# Fitting a minibinder to a DUF1488 protein

How can a small helical protein grip a surface that is mostly polar? Charged and hydrogen-bonding groups are already well served by water, so a binder must repay them for the water it displaces. That was the problem posed by this site on a DUF1488 domain-containing protein from Alphaproteobacteria, where arginines, a lysine and histidines lay among acidic residues and scattered hydrophobic ones. All structures and binding outcomes described here were computed, not measured.

Target sequence: METGTGAAGTGDGQPVWRQDIEALAFRPPGHDGRCAVHRLAFRTLIGGGQPPAAAECLAYFRLHRPAFERAAADKIARRGLPPDASLHLTSRDVGRAMTAEATDTGTAGAGAGRRVN

Starting binder, 65 residues: SSIFREVFDKAASYVDDSKIEKLEKEFDKIEKKGSKKELIKLLKKIKSLAEKNPKELEQFIKKFQ

In silico complex, binder last:
């Protein structure tokens, strides 16, 4: 995480750690505004007792990127957010999207057995 | 205005994830009205829910007032 490549590297939601708000920020595909996922949301998602370090949050995001992007797209659509609006994702937003991603890819063990709607 | 959003984003970083959804819904209504008085009330509510560094958040709110 040494390079200050800035947010414009790939332009398609490359994550940046924002220390000022202790969050991972990325630009959802097709959206001009930034999406933030707070360090404390990662704590809930990862399940550790301690808030994870920035590098852990970034690694977790890269591992589950499709779920974060799905969560953002769904929230943008559901809230009717304008193209340049900023937004946050909660662990609930991401968790629901992770369940949907796991179901679509056939990954078992993600709390299977609950109702699907 | 993005000033309200930036202030909310900063304050929300102090609160456990489980609380953010309700706070964001309250913020959305406040942002539409553009009411600074309502925003300050929300920030004080966020401070009361803060998990970390409530003193830092209090200082931030004072500067905004």
């Amino acid at each position: 995480m040494e390079t200050g490549t800035g947010a414009a590297g790939t332009g398609d939601g490359q994550p940046v750690w924002r220390q000022d708000i202790e969050a991972l920020a990325f630009r959802p595909p097709g959206h001009d505004g930034r999406c933030a996922v707070h360090r404390l949301a990662f704590r809930t998602l990862i399940g550790g007792g301690q808030p994870p370090a920035a590098a852990e949050c970034l690694a977790y995001f890269r591992l589950h990127r499709p779920a974060f992007e799905r969560a953002a797209a769904d929230k943008i659509a559901r809230r009717g957010l304008p193209p340049d609006a900023s937004l946050h994702l909660t662990s609930r937003d991401v968790g629901r999207a992770m369940t949907a991603e796991a179901t679509d890819t056939g990954t078992a063990g993600a709390g299977a057995g609950r109702r699907v709607n | 205005s993005s000033i309200f959003r930036e202030v909310f984003d900063k304050a929300a970083s102090y609160v456990d994830d489980s609380k953010i959804e309700k706070l964001e819904k309250e913020f959305d209504k406040i942002e539409k009205k553009g009411s600074k008085k309502e925003l300050i009330k929300l920030l004080k509510k966020i401070k009361s829910l803060a998990e970390k560094n409530p003193k830092e958040l209090e200082q931030f709110i004072k500067k905004f007032q």

In the starting model, the binder's helix 1 lay along the target's S86, H88, D20 and I21. Its helix 2 met the target's A41, T90 and S91 and the basic K75 and R79. Each trial applied one or more swaps to the running best, initially this design, and was compared with it.

## Helix 2 and its neighbors

Trial 1 combined D9N, D16P, E21D and K52N, and predicted affinity was essentially unchanged. Binder position 9, in helix 1, lost its hydrogen bond to the target's H88, and loop position 52 lost its salt bridge to the target's E22. The binder's P16 made no lasting contact, while its D21 sat near the like charge of the target's D93. Either these changes mattered little or they offset one another. The starting design remained the running best.

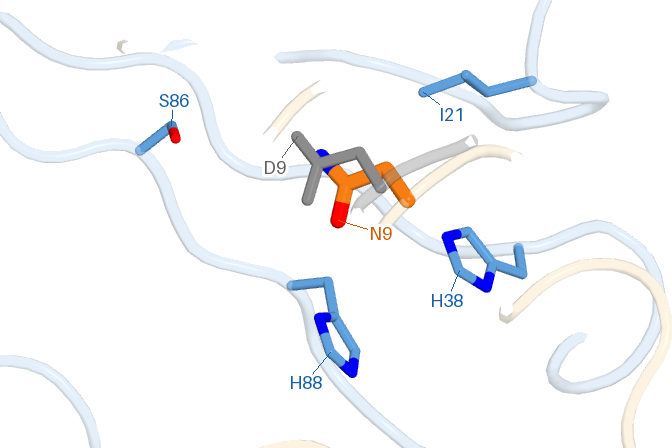
D9N near the target's I21, H38, S86 and H88, with the old side chain in gray, the new one in orange and target residues in blue. The close-ups each come from a single predicted structure, whose polar contacts are dashed; the text goes by what most predictions agree on, which may be fewer bonds.

With D17M and K25Y, both in helix 2, trial 2 decreased predicted affinity. The binder's D17 had rested against the target's A41 and T90 and hydrogen-bonded to S91, including its backbone, while the binder's K25 had lain against the target's R79. The variant could not be placed reliably. Methionine is a poor hydrogen-bond partner, a plausible cause, though neither swap was isolated.

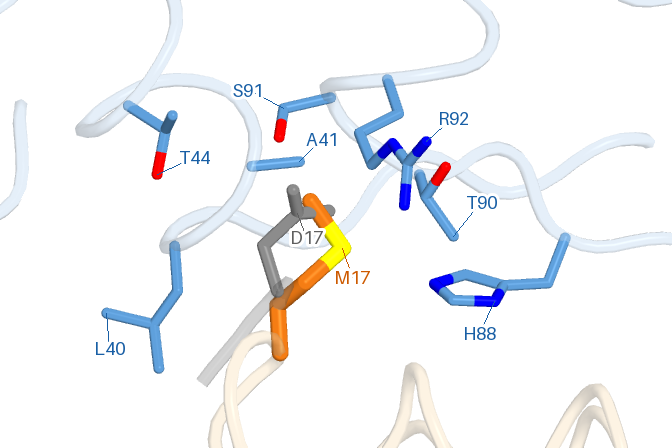
D17M among the target's A41, T90, S91 and R92.

Trial 3 made F8K, V15A, D17A and E51G, and predicted affinity decreased. The swaps removed the binder's aromatic ring beside the target's H88, shortened or removed loop side chains that grazed the target's L40, and deleted the carboxylate bonded to the target's S91. No dependable model of the complex emerged, and any of these losses might have contributed.

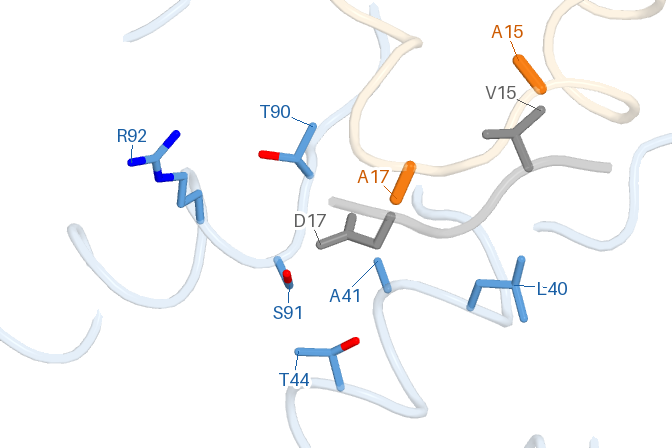
D17A and V15A near the target's L40, A41, T90 and S91.

Trial 4 made E21D alone, and predicted affinity increased. The binder's glutamate in helix 2 had only brushed the target's R79 and T90. Aspartate, a methylene shorter, formed salt bridges with the target's K75 and R92, despite the nearby D93. The shorter reach apparently placed the charge better, and the other swaps in trial 1 may have masked this benefit. This design became the running best.

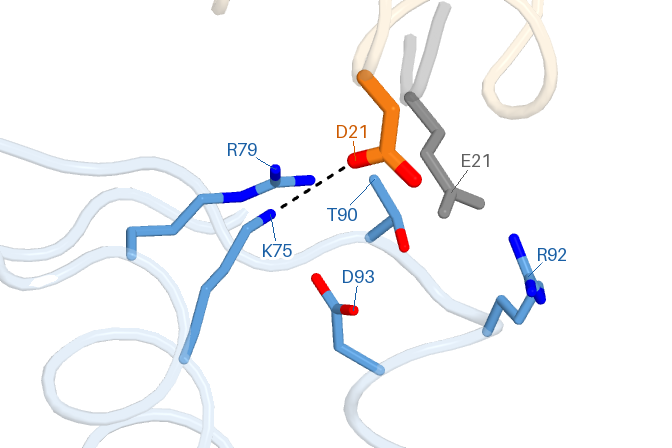
E21D among the target's K75, R79, R92 and D93.

In trial 5, K25E and D28E together increased predicted affinity. Farther along helix 2, the binder's E25 still lay against the target's R79, but without lysine's repelling positive charge. The binder's E28 reached R79 to form a salt bridge where aspartate had made no stable contact. Better charge matching probably explained the gain, even though the binder's D21 lost its bridge to the target's R92. Both swaps were carried forward.

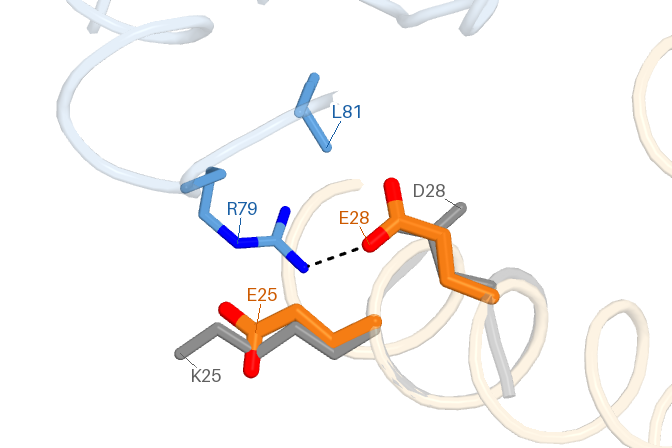
K25E and D28E beside the target's R79 and L81.

## Helix 1 along the target's strands

Trial 6 paired D9G with A12F, and predicted affinity decreased sharply. The binder's D9 by now rested against the target's I21, and glycine replaced that contact with a backbone hydrogen bond to the target's H38. The binder's F12 pressed against H38 and H88, which alanine had scarcely reached. Contacts also shifted along helix 2, with the binder's I20 leaving the target's H88. The ring may have displaced the binder, or glycine may have loosened helix 1.

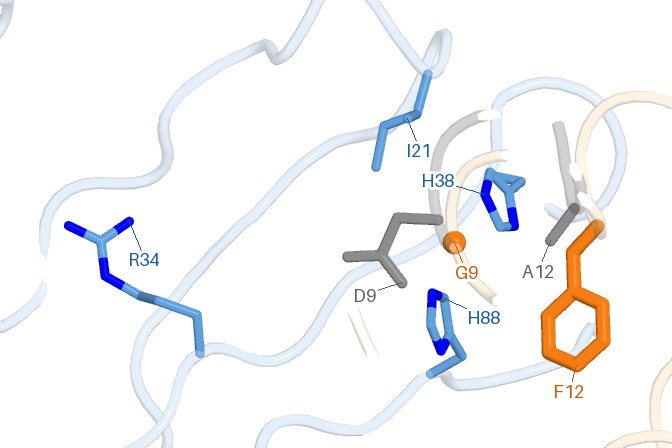
D9G and A12F near the target's I21, H38 and H88.

A12I by itself, in trial 7, also produced a large decrease in predicted affinity. Isoleucine made firmer contact with the target's H88 than alanine had, and the binder's E24 gained a salt bridge to the target's K75, so the contacts did not explain the result. Taken with trial 6, it suggested that position 12 had little room for a larger side chain.

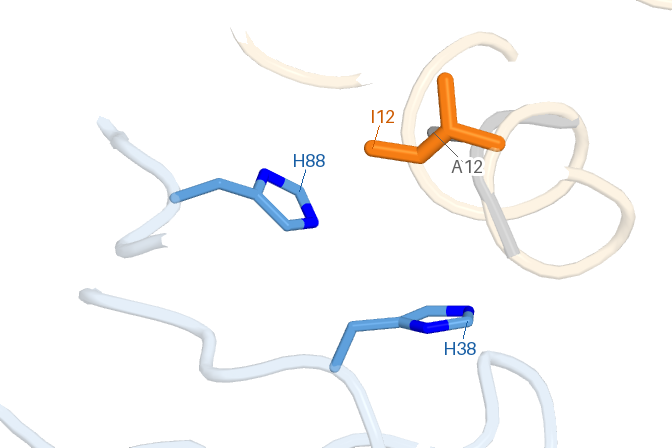
A12I beside the target's H38 and H88.

Trial 8 introduced R5K and E6L, and predicted affinity decreased steeply. The binder's K5 still touched the target's S86 but lacked arginine's hydrogen bond to that backbone. Leucine at binder position 6 gave up a salt bridge to the target's R18, while also removing a like charge near its D20. Lysine preserves arginine's charge but not its broad array of hydrogen-bond donors, which may have mattered, although the swaps were not separated.

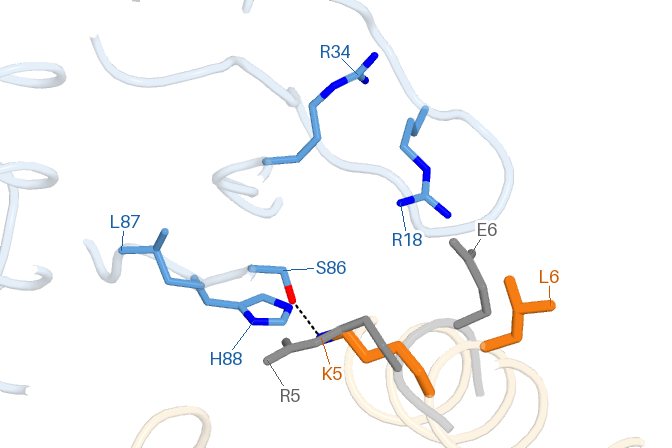
R5K and E6L near the target's R18, S86 and H88.

## Charged positions on the binding face

After D16N and E28K in trial 9, predicted affinity decreased. The binder's loop residue 16 stayed peripheral, skimming the target's L40 and now R43. The binder's K28 lost the salt bridge to the target's R79 and only grazed L81, and the binder's E24 and E25 lost contacts too. Although the binder's D21 picked up R79, reversing a charge beside that arginine was the likelier cause.

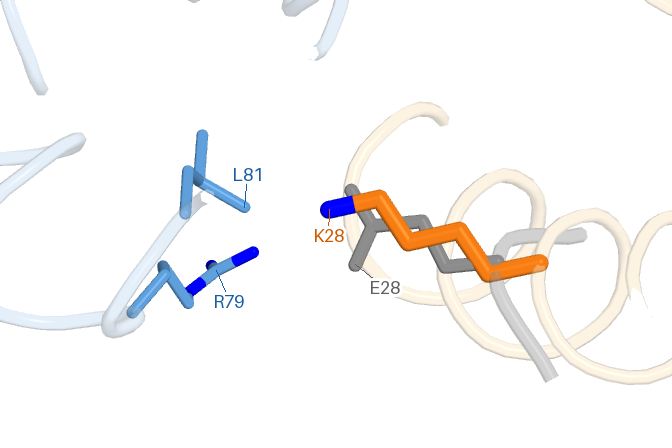
E28K beside the target's R79 and L81.

Trial 10 tested D17W alone, bringing a large decrease in predicted affinity. The binder's aspartate had nestled against the target's A41, T90 and S91, hydrogen-bonding to the last. With tryptophan, the binder's position was uncertain. A bulky ring probably could neither fit that spot nor supply the oxygen acceptors of a carboxylate.

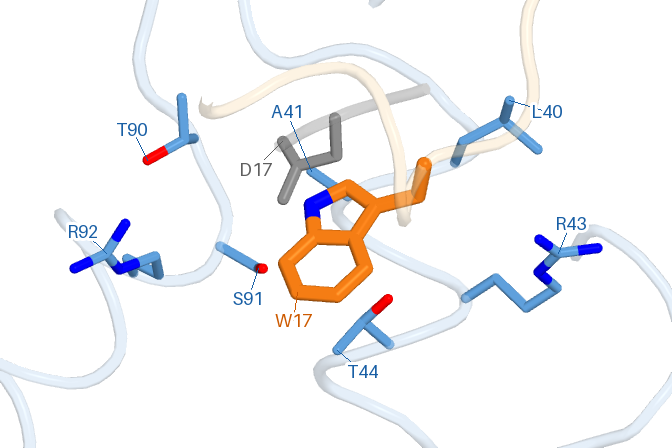
D17W among the target's L40, A41, T90 and S91.

Trial 11 combined E6S, D9E, E58K and Q59E, and predicted affinity increased. The binder's S6 gave up the salt bridge to the target's R18 but no longer held a negative charge near the target's D20. The longer E9, about a helical turn away, took over R18 while still touching the target's I21. Binder positions 58 and 59, in helix 4, had no persistent target contact before or after. Relocating the acid plausibly kept the attraction and shed the repulsion, though no swap was isolated. All four entered the running best.

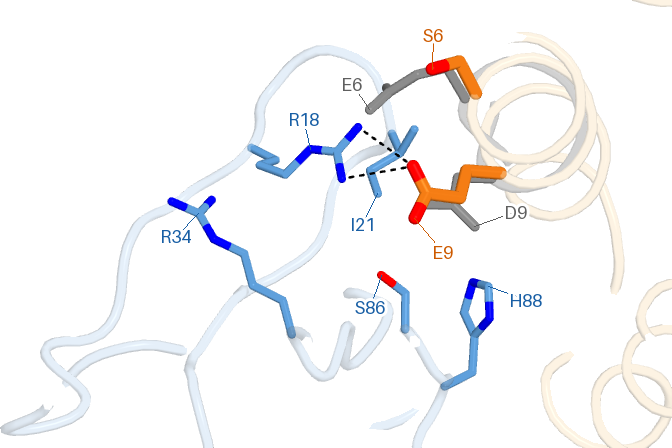
D9E and E6S near the target's R18, I21 and H88.

D17S was the sole swap in trial 12, and predicted affinity decreased greatly. No trustworthy placement replaced the binder's former contacts with the target's A41, T90 and S91. Serine is small and polar, so excess bulk could not explain every result here. Aspartate's particular reach and charged oxygens seemed to be what the spot required.

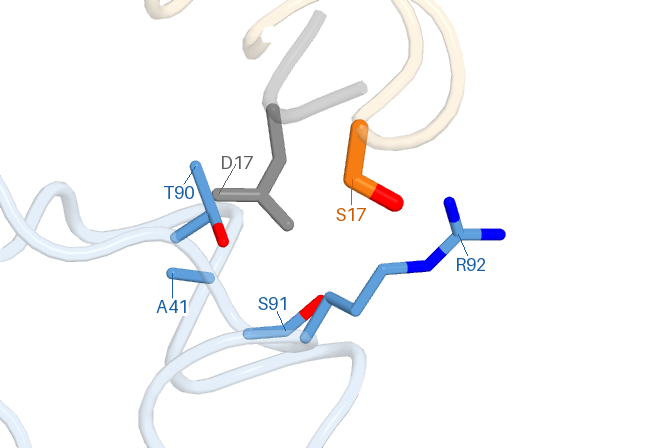
D17S near the target's A41, T90, S91 and R92.

## Helix 1, the connecting loop and helix 2

Trial 13 made S13L in helix 1, and the decrease in predicted affinity was large. The binder's serine had sat against the target's I21. Leucine might seem a natural partner for isoleucine, but the variant could not be positioned with confidence. The space may have been too tight for it.

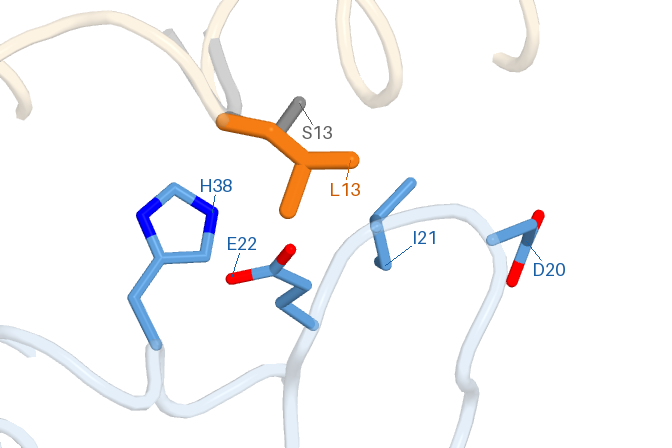
S13L, with the variant laid onto the earlier design's pose, near the target's D20, I21, E22 and H38.

With F8Y and E25D in trial 14, predicted affinity decreased substantially. Tyrosine lost the contact that the binder's F8 had made with the target's H88. Salt bridges appeared from the binder's D25 and D16 to the target's R79 and R43, respectively. Meanwhile, the binder's E9, I20 and E24 lost contacts with the target's R18, H38 and L87, in that order. The added hydroxyl may have unsettled the fit, though the shorter acid could also have contributed.

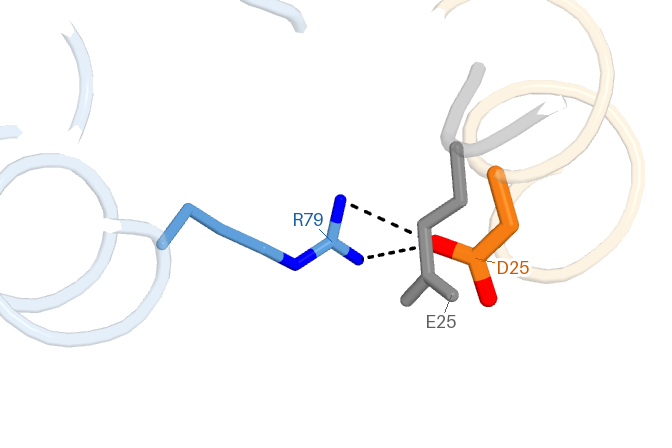
E25D beside the target's R79.

Trial 15 brought together R5S, K10F, A12H and E24A, and predicted affinity decreased heavily. The binder's R5, K10 and E24 had hydrogen-bonded to the target's backbone at S86, D20 and H88, respectively, and E24 had also lain against L87. The swaps removed those bonding groups and enlarged binder position 12, beside the target's H38 and H88. The resulting complex was too uncertain to apportion the loss.

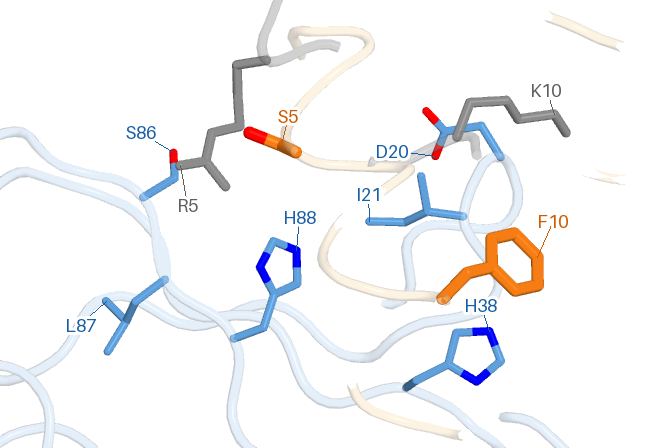
R5S and K10F near the target's D20, I21, S86 and H88.

V15L, alone in trial 16, decreased predicted affinity. Both valine and leucine at this binder loop position only skimmed the target's L40, but the binder's I20 lost contact with the target's T90. The extra bulk may have shifted the start of helix 2, although the contacts gave little explanation.

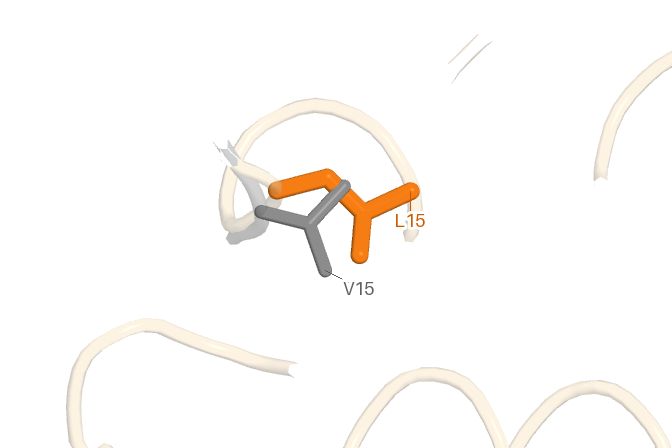
V15L, with no target residue close enough to be drawn.

Trial 17 made R5D, E9Q, K10M and E24N, and a large decrease in predicted affinity followed. Binder positions 5 and 10 lost the donors that had reached the target's backbone, position 9 lost the charge paired with the target's R18, and position 24 became shorter and neutral beside the target's H88. The model found no reliable arrangement, so these were candidate causes only.

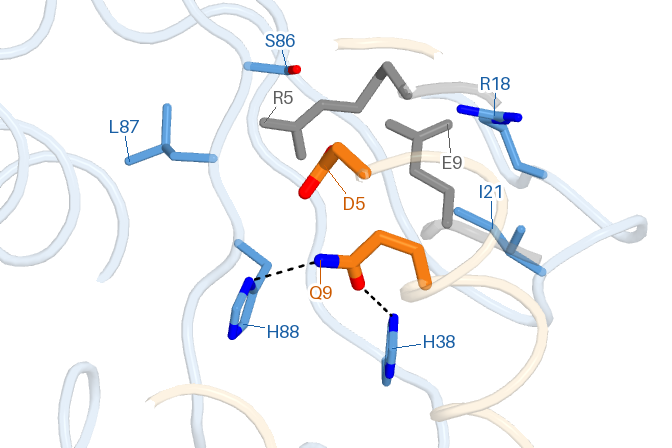
E9Q and R5D near the target's R18, I21, S86 and H88.

In trial 18, R5E, D17S, D21N and E28I decreased predicted affinity sharply. They replaced the binder side chains that had hydrogen-bonded to the target's S86 and S91 and formed salt bridges with its K75 and R79. The binding geometry was again unresolved. D17S alone had done similar damage, so little could be learned about the other swaps.

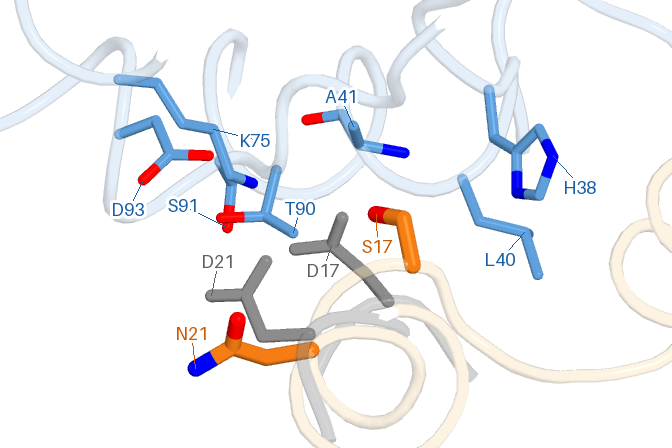
D17S and D21N, with the variant laid onto the earlier design's pose, near the target's A41, K75, S91 and D93.

## What the site asked of a binder

The best design overall came from trial 11 and carried E6S, D9E, E21D, K25E, D28E, E58K and Q59E. Its interface was modelled with confidence, and its predicted affinity had increased greatly over the start.

Final sequence: SSIFRSVFEKAASYVDDSKIDKLEEEFEKIEKKGSKKELIKLLKKIKSLAEKNPKELKEFIKKFQ

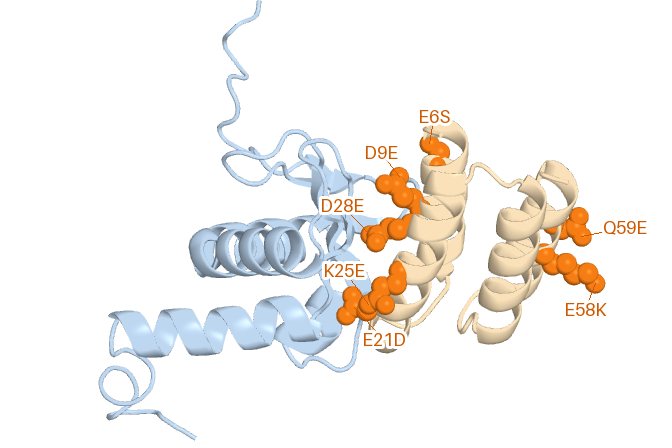
The whole final complex, with the target in pale blue, the binder in pale orange and side chains that differ from the start as orange spheres.

The predictions favored acids of the right length on the binder's helix 2: D17 bonded to the target's S91, D21 paired with the target's K75, and E25 and E28 facing its R79. The binder's I20 lay against the target's H38, H88 and T90, while its E24 hydrogen-bonded to H88.

On helix 1, they favored an acid at position 9 for the target's R18 and small residues at 12 and 13. They also supported keeping the binder's F8 against the target's H88, and its R5 and K10 as donors to the target's backbone, though those residues were only changed alongside others.

The predictions argued against replacing the binder's D17, enlarging its positions 12, 13 or 15, or setting lysine beside the target's R79. They favored a close fit with well-placed charges, and an added contact alone was no assurance of greater predicted affinity.